Interviewer: The target is the DUF1902 domain-containing protein from Rhodopseudomonas: MSKPVIFTVSAVWDADAGVWSGHCDDIPAAADAPTLDALLAKIEAMTLDMLPDNHPGVDPASVFLQITALREAIPAA

The starting nanobody, numbered sequentially along its chain, is: QLQLVESGGGLVQAGGSMRLSCAASRNIVIFSMGWHRQAPGKQRELVAKINIETTYYADSVKGRFTISRDNTKNTVYLQMNSLKVEDTAVYYCAAFLFKDLETYWGQGTQVTVSS

Modelled complex:
Amino acid sequence: MSKPVIFTVSAVWDADAGVWSGHCDDIPAAADAPTLDALLAKIEAMTLDMLPDNHPGVDPASVFLQITALREAIPAA
Amino acid sequence: QLQLVESGGGLVQAGGSMRLSCAASRNIVIFSMGWHRQAPGKQRELVAKINIETTYYADSVKGRFTISRDNTKNTVYLQMNSLKVEDTAVYYCAAFLFKDLETYWGQGTQVTVSS
């Protein structure tokens, strides 16, 4: 009964604001951060904090965060 | 689906202030919320944006405009101070959600600044 549980974090680079903005659909977690590492750290902390109320049967040790990130490709010119 | 309704526009004298509101039909916590404007004969331009906590302002409005959000009311605000005739435009509320790859727009509210 310890299959991995995967929560997806969707992140978008906001070039105007100079941050990654990300959210997780599996818990009500959202954050801004200047790097993907910092963003994941924020979402991870929120996930651990919110997990008991949002997923009461889920062991925190079985939770994995999968990040998908969208950023405009650098122009070749 | 997300529906956005702007309000608070109208006529104001130059140097005056005005606050625009944008009411969303559902929770906006995970949206990037923004205000754009379109003056007659011009392209629509980004004025201000608020992500989860980070804000952005166009150079033309820095120090005069403030964007804020109240997630408990599903509402975004644009406080406009020291208004200039050049700020005359239709102001549109916009919301972006990466998951949907869609931008949602309101119908706009007119702001007219008279000298």

Designer: Every structure here, and every gain, loss or lack of change, is a computational estimate rather than a measurement.

Interviewer: The first design is Y56K. What does the binder's Tyr56 touch, and how does lysine compare?

Designer: Tyr56, in CDR2, rests against the target's Asp16. The mutation is predicted to weaken binding. Lysine has no reliable placement, so an opposite charge evidently doesn't guarantee a salt bridge.

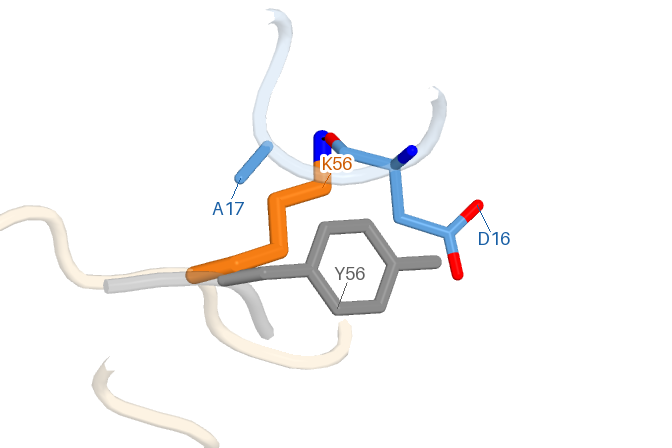
Y56K beside target Asp16 and Ala17, with the old side chain gray, the new one orange and target residues blue. Only one of the repeated predictions is pictured each time, with dashes for its possible hydrogen bonds; only those that persist from model to model count as bonds in the text.

Interviewer: What about I52T with F96L?

Designer: Ile52 in CDR2 lies against target Ala30, Ala31 and Asp32, while Phe96 in CDR3 has no consistent contact. The pair underperforms in silico. Its geometry is uncertain, and either mutation could be responsible.

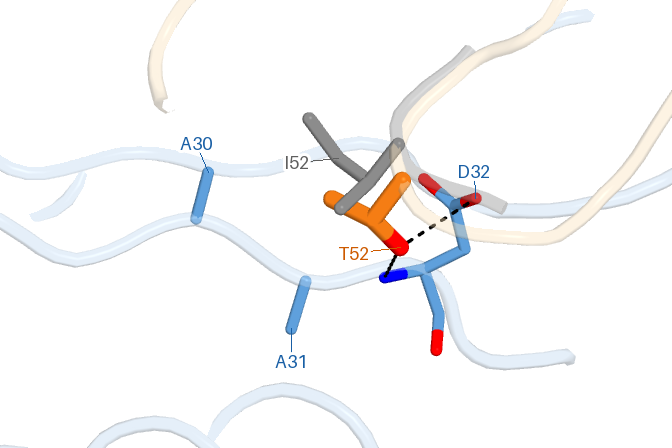
I52T near target Ala30, Ala31 and Asp32.

Interviewer: And Y56R, replacing the ring that meets target Asp16?

Designer: It is predicted to be damaging, with no dependable pose. Since lysine also falls short, a long, positive side chain probably suits this spot poorly.

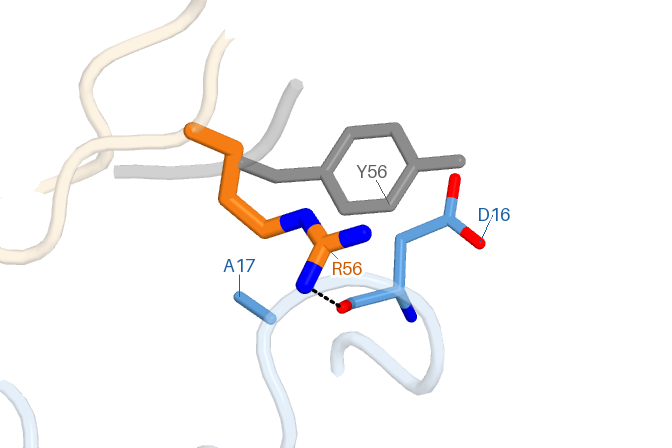
Y56R beside target Asp16 and Ala17.

Interviewer: How do V29W and N51Y fare together?

Designer: Val29 in CDR1 grazes target Ala30, and Asn51 in CDR2 hydrogen-bonds to target Asp14 and Ser21. This design underperforms badly in silico. Its contacts are unresolved, though the bulky rings may crowd the interface.

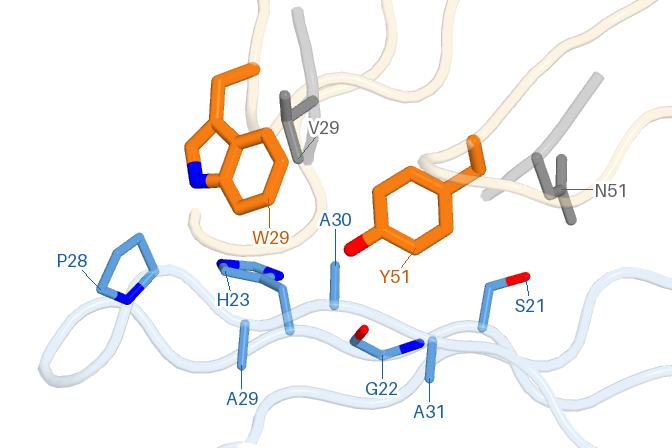
N51Y and V29W with target Ser21, His23 and Ala30.

Interviewer: What happens with F31V and F98Q?

Designer: Phe31 in CDR1 has no stable partner, and Phe98 in CDR3 leans on target Ser10 and Val12. The combination is predicted to be advantageous and becomes the parent sequence, the base for further mutations.

Val31 reaches target Ser21. Gln98 keeps the ring's contacts, touches target His23, and hydrogen-bonds to it and to the backbone of Ser10 and Ser21. The binder's Val29 also takes over from Ile30 against that histidine. Glutamine may satisfy polar groups that phenylalanine cannot, but the gain belongs to the pair.

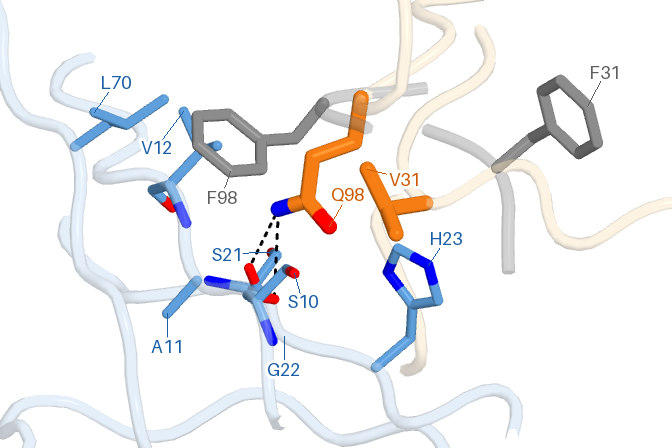
F98Q and F31V among target Ser10, Val12, Ser21 and His23.

Interviewer: Next is N51D with E53R. What do they replace?

Designer: Asn51 bonds to target Asp14 and Ser21, while Glu53 forms a salt bridge with target Lys42. Binding is predicted to weaken sharply. No clear pose emerges, but repulsion is plausible, since each new residue shares the charge of a former partner.

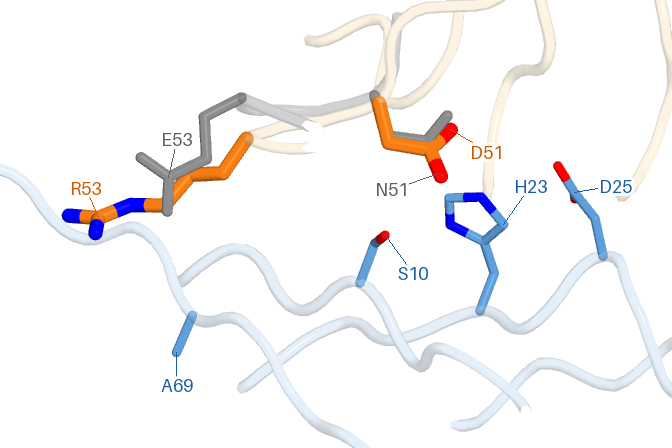
N51D and E53R with target Ser10, His23 and Asp25, the old binder overlaid on the new pose.

Interviewer: And N51H with F96G?

Designer: Alongside Asn51's hydrogen bonds, this involves Phe96, which now touches target Val12. It is predicted to be very damaging. The structure is uncertain; histidine may fit poorly, or glycine may loosen CDR3.

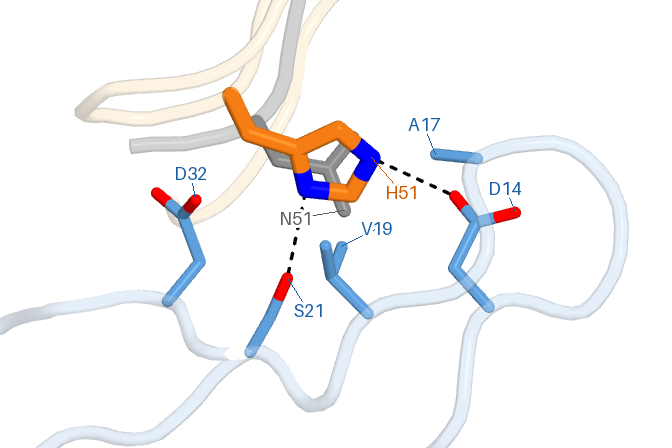
N51H near target Asp14, Val19 and Ser21.

Interviewer: What of N51R and Y56N, where the old residues meet target Asp14 and Ser21, and Asp16, respectively?

Designer: The design strongly underperforms in silico. Neither new side chain can be placed with confidence, so contacts don't explain the loss.

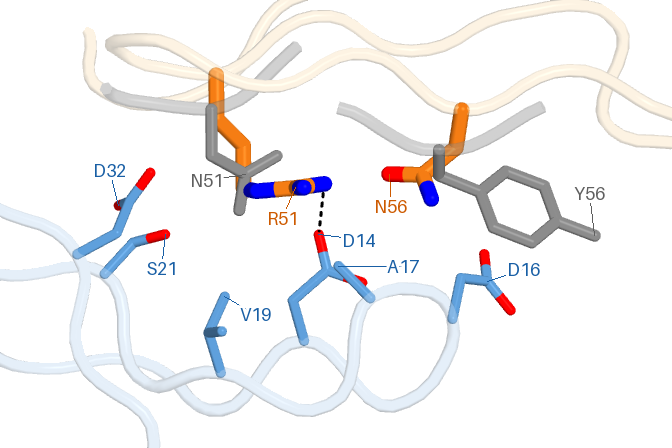
N51R and Y56N beside target Asp14, Asp16 and Ser21.

Interviewer: Suppose N51R comes with Q98F instead, changing both Asn51 and the glutamine bonded to target Ser10, Ser21 and His23?

Designer: That is predicted to weaken binding. Arg51 makes a salt bridge with target Asp14 and a hydrogen bond to Ser21, while Phe98 keeps glutamine's packing without its hydrogen bonds. The binder's Glu53 also sits close to the like-charged target Asp32. The new bridge apparently doesn't offset the costs.

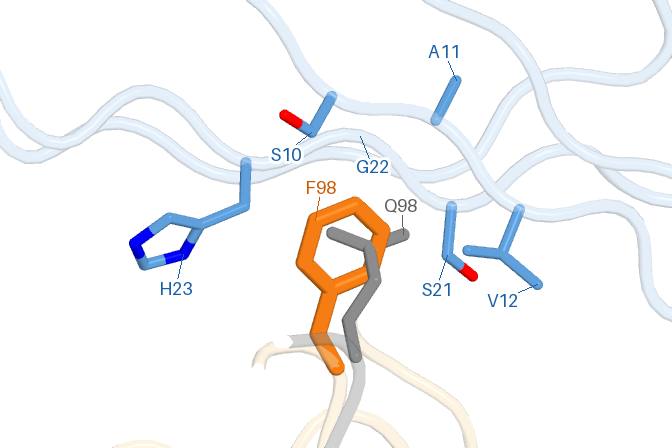
Q98F among target Ser10, Val12 and His23.

Interviewer: And N51R alone, replacing the amide between target Asp14 and Ser21?

Designer: It is predicted to be severely damaging, and leaves no trustworthy pose. This isolates position 51, where arginine is probably too long to fit easily. Its milder loss alongside Phe98 suggests that context matters too.

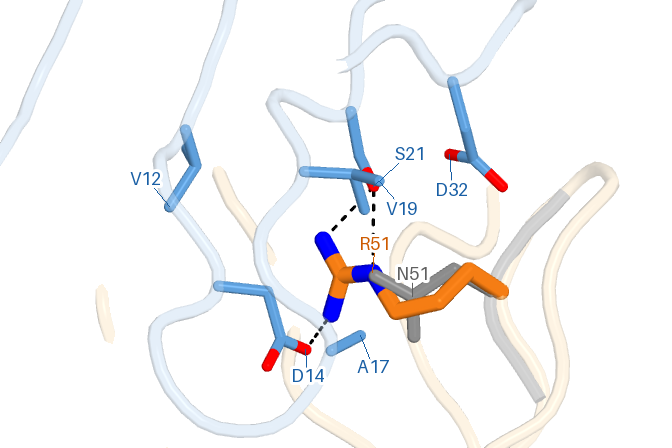
N51R near target Asp14, Val19 and Ser21.

Interviewer: How does Y56Q do, in place of the tyrosine against target Asp16?

Designer: It outperforms the parent sequence in silico and is carried forward. Gln56 hydrogen-bonds to the backbone of target Asp16 and touches Ala17. The binder's Val31 gains contact with target Val12, although its Leu46 and Lys49 let go of Asp16. A neutral amide that reaches the backbone seems to suit this target loop better than a ring or positive charge.

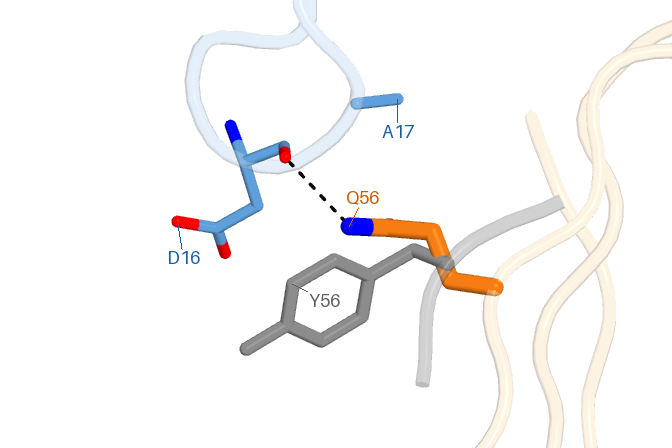
Y56Q beside target Asp16 and Ala17.

Interviewer: What about V29P, I52N and L101W together?

Designer: Val29 touches target His23, Ile52 lies along target Ala30 to Asp32, and Leu101 in CDR3 meets target Val12 and Leu70. The trio is predicted to strengthen binding and joins the parent sequence.

Pro29 and Trp101 keep the same partners, and Gln98 now reaches target Leu70. Asn52 retains isoleucine's contacts while adding hydrogen bonds to target Asp32 and the backbone of Gly22 and Ala31. Those bonds may explain the gain, though no mutation is isolated.

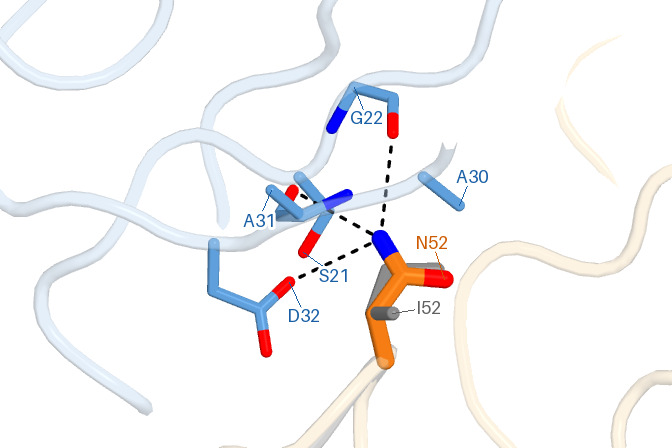
I52N among target Gly22, Ala31 and Asp32.

Interviewer: What do N51Y and N52W do to the neighboring amides that hold target Asp14, Ser21 and Asp32?

Designer: They are predicted to weaken binding greatly. Tyr51 still bonds to target Asp14 but not Ser21, and Trp52 packs without asparagine's side-chain hydrogen bonds. The binder's Lys49 also loses its salt bridge to Asp14. Extra bulk seems a poor substitute for this polar network.

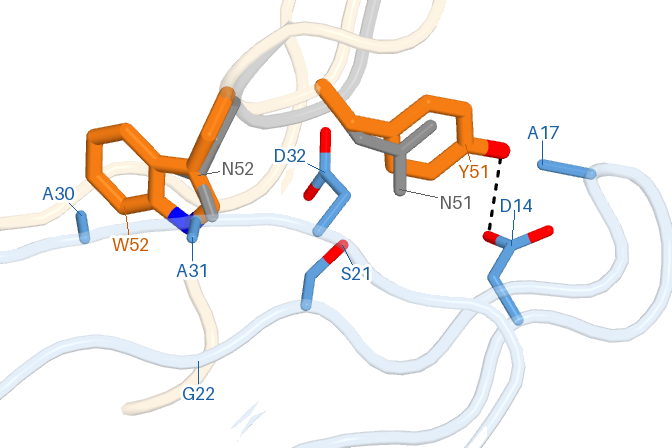
N52W and N51Y with target Asp14, Ser21 and Asp32.

Interviewer: And N52P with W101M?

Designer: Asn52 bonds to target Asp32 through both backbone and side chain, and Trp101 covers target Val12 and Leu70. In silico, the design underperforms by a wide margin. Its pose is unreliable, but proline lacks a backbone NH and may distort CDR2, while methionine offers less surface.

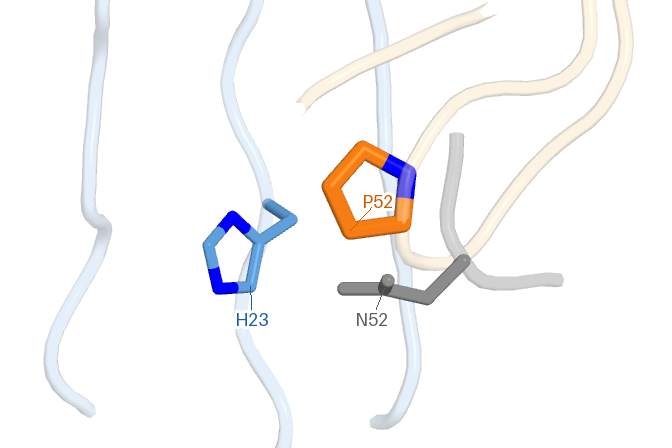
N52P with target His23, the old binder overlaid on the new pose.

Interviewer: How about N51R with N52I, at the asparagines facing target Asp14 and Asp32?

Designer: This is predicted to be highly damaging. The new contacts are unclear, and N51R alone already carries a large penalty, so isoleucine's share is unknown.

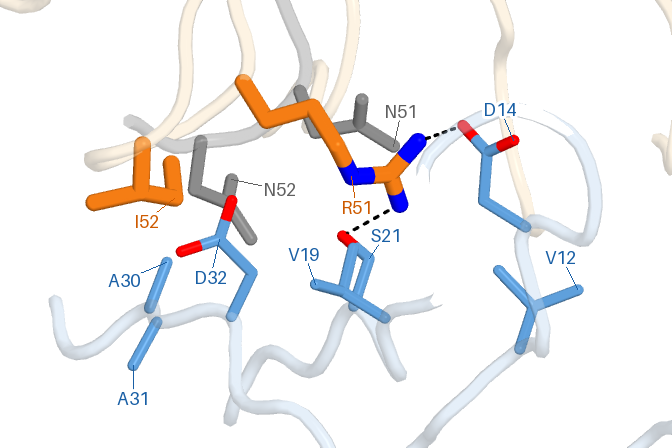
N52I and N51R near target Asp14, Ser21 and Asp32.

Interviewer: Further along CDR2, what about E53G and T54S?

Designer: Glu53 pairs with target Lys42, and Thr54 touches target Val19 and hydrogen-bonds to Asp32. Binding is predicted to weaken substantially. Without a settled pose, I can only infer that trimming them sacrifices the salt bridge, packing or loop rigidity.

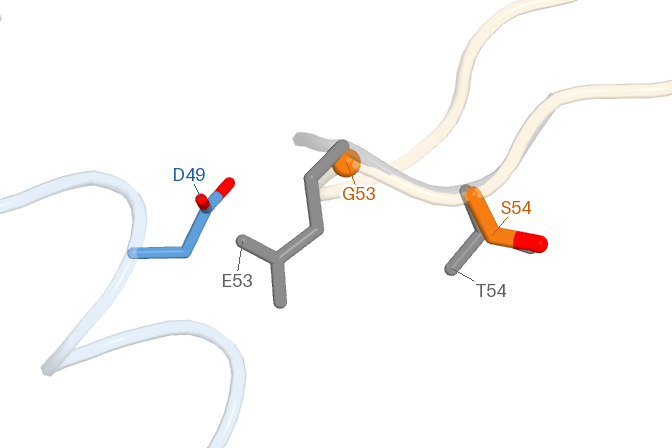
E53G and T54S with target Asp49, the old binder overlaid on the new pose.

Interviewer: And K49T with T54H?

Designer: Lys49 forms a salt bridge with target Asp14, and Thr54 nestles against target Val19 and Asp32. The pair underperforms heavily in silico. Placement is uncertain, but threonine cannot supply the charge, and histidine may be too large.

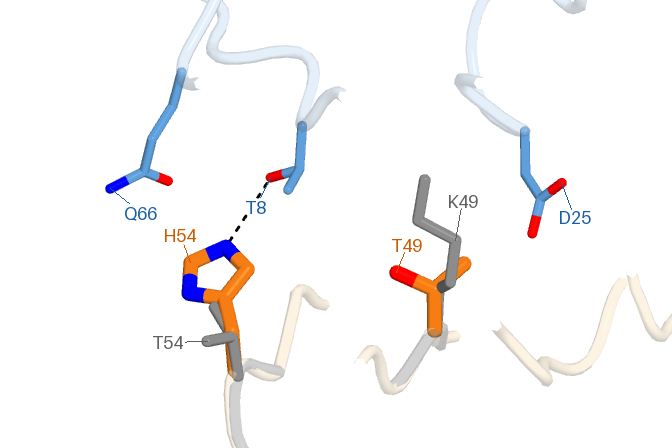
T54H and K49T with target Thr8, Asp25 and Gln66, the old binder overlaid on the new pose.

Interviewer: What follows from P29V, N52I and Q56N?

Designer: Pro29 touches target His23, while Asn52 bonds to the target backbone at Gly22 and Ala31, and Gln56 at Asp16. The set is predicted to be very damaging. Val29 keeps proline's contact, but Ile52 lacks the side-chain hydrogen bonds, and Asn56 retains its bond while losing target Ala17. Either loss could contribute.

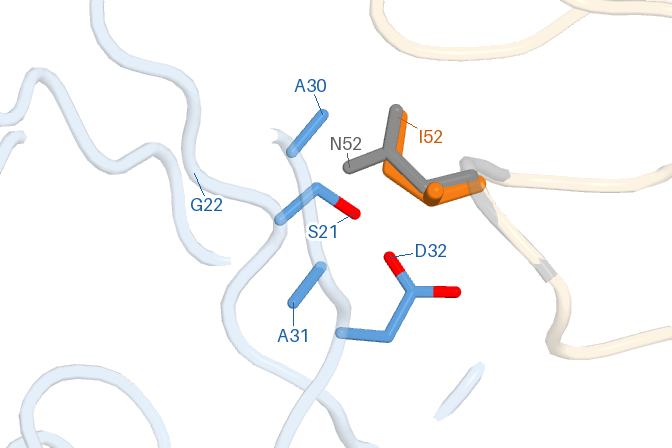
N52I among target Gly22, Ala31 and Asp32.

Interviewer: And N51L with N52L, replacing the amides bonded to target Asp14, Ser21 and Asp32?

Designer: They are predicted to weaken binding severely. No dependable structure results, but leucine is close to asparagine in size, which suggests that lost hydrogen bonding matters.

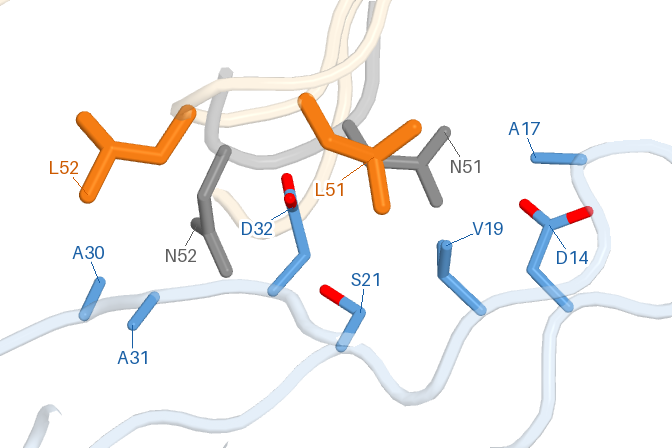
N52L and N51L near target Asp14, Ser21 and Asp32.

Interviewer: Which design is best overall?

Designer: The one carrying V29P, F31V, I52N, Y56Q, F98Q and L101W. It far outperforms the start in silico, with moderate confidence in its modelled interface.

Its sequence is: QLQLVESGGGLVQAGGSMRLSCAASRNIPIVSMGWHRQAPGKQRELVAKINNETTQYADSVKGRFTISRDNTKNTVYLQMNSLKVEDTAVYYCAAFLQKDWETYWGQGTQVTVSS

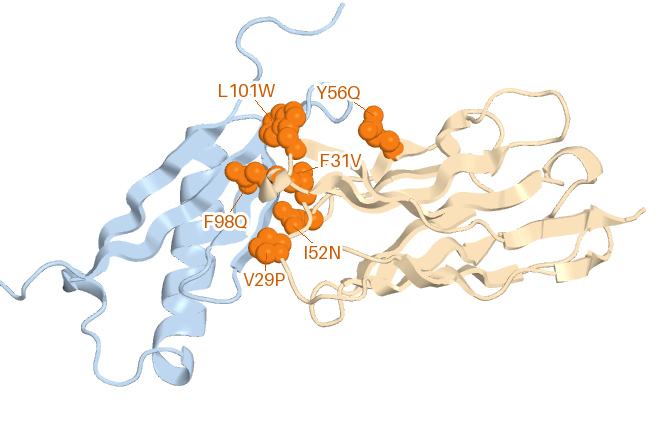
The whole final complex, with the target pale blue, the binder pale orange and side chains that differ from the start as orange spheres.

Interviewer: So what does this target want from a binder?

Designer: The predictions favor a polar CDR2. That means compact amides at 51 and 52, the first for target Asp14 and Ser21, the second for Asp32 and nearby backbone. Lys49 and Glu53 complement target Asp14 and Lys42, Thr54 fits against target Val19 and Asp32, and a neutral Gln56 reaches the target's Asp16 loop.

Around that core, they favor small nonpolar residues in CDR1, with Pro29 on target His23 and Val31 on Val12, and the longer Gln98 and broad Trp101 over target Val12 and Leu70. Most of these preferences come from combined mutations, so individual contributions remain uncertain. The predictions argue against positive charge at 56, bulky or hydrophobic replacements at 51 and 52, and trimming 53 and 54 together. Above all, they favor keeping Asn51, since every design that replaces it underperforms.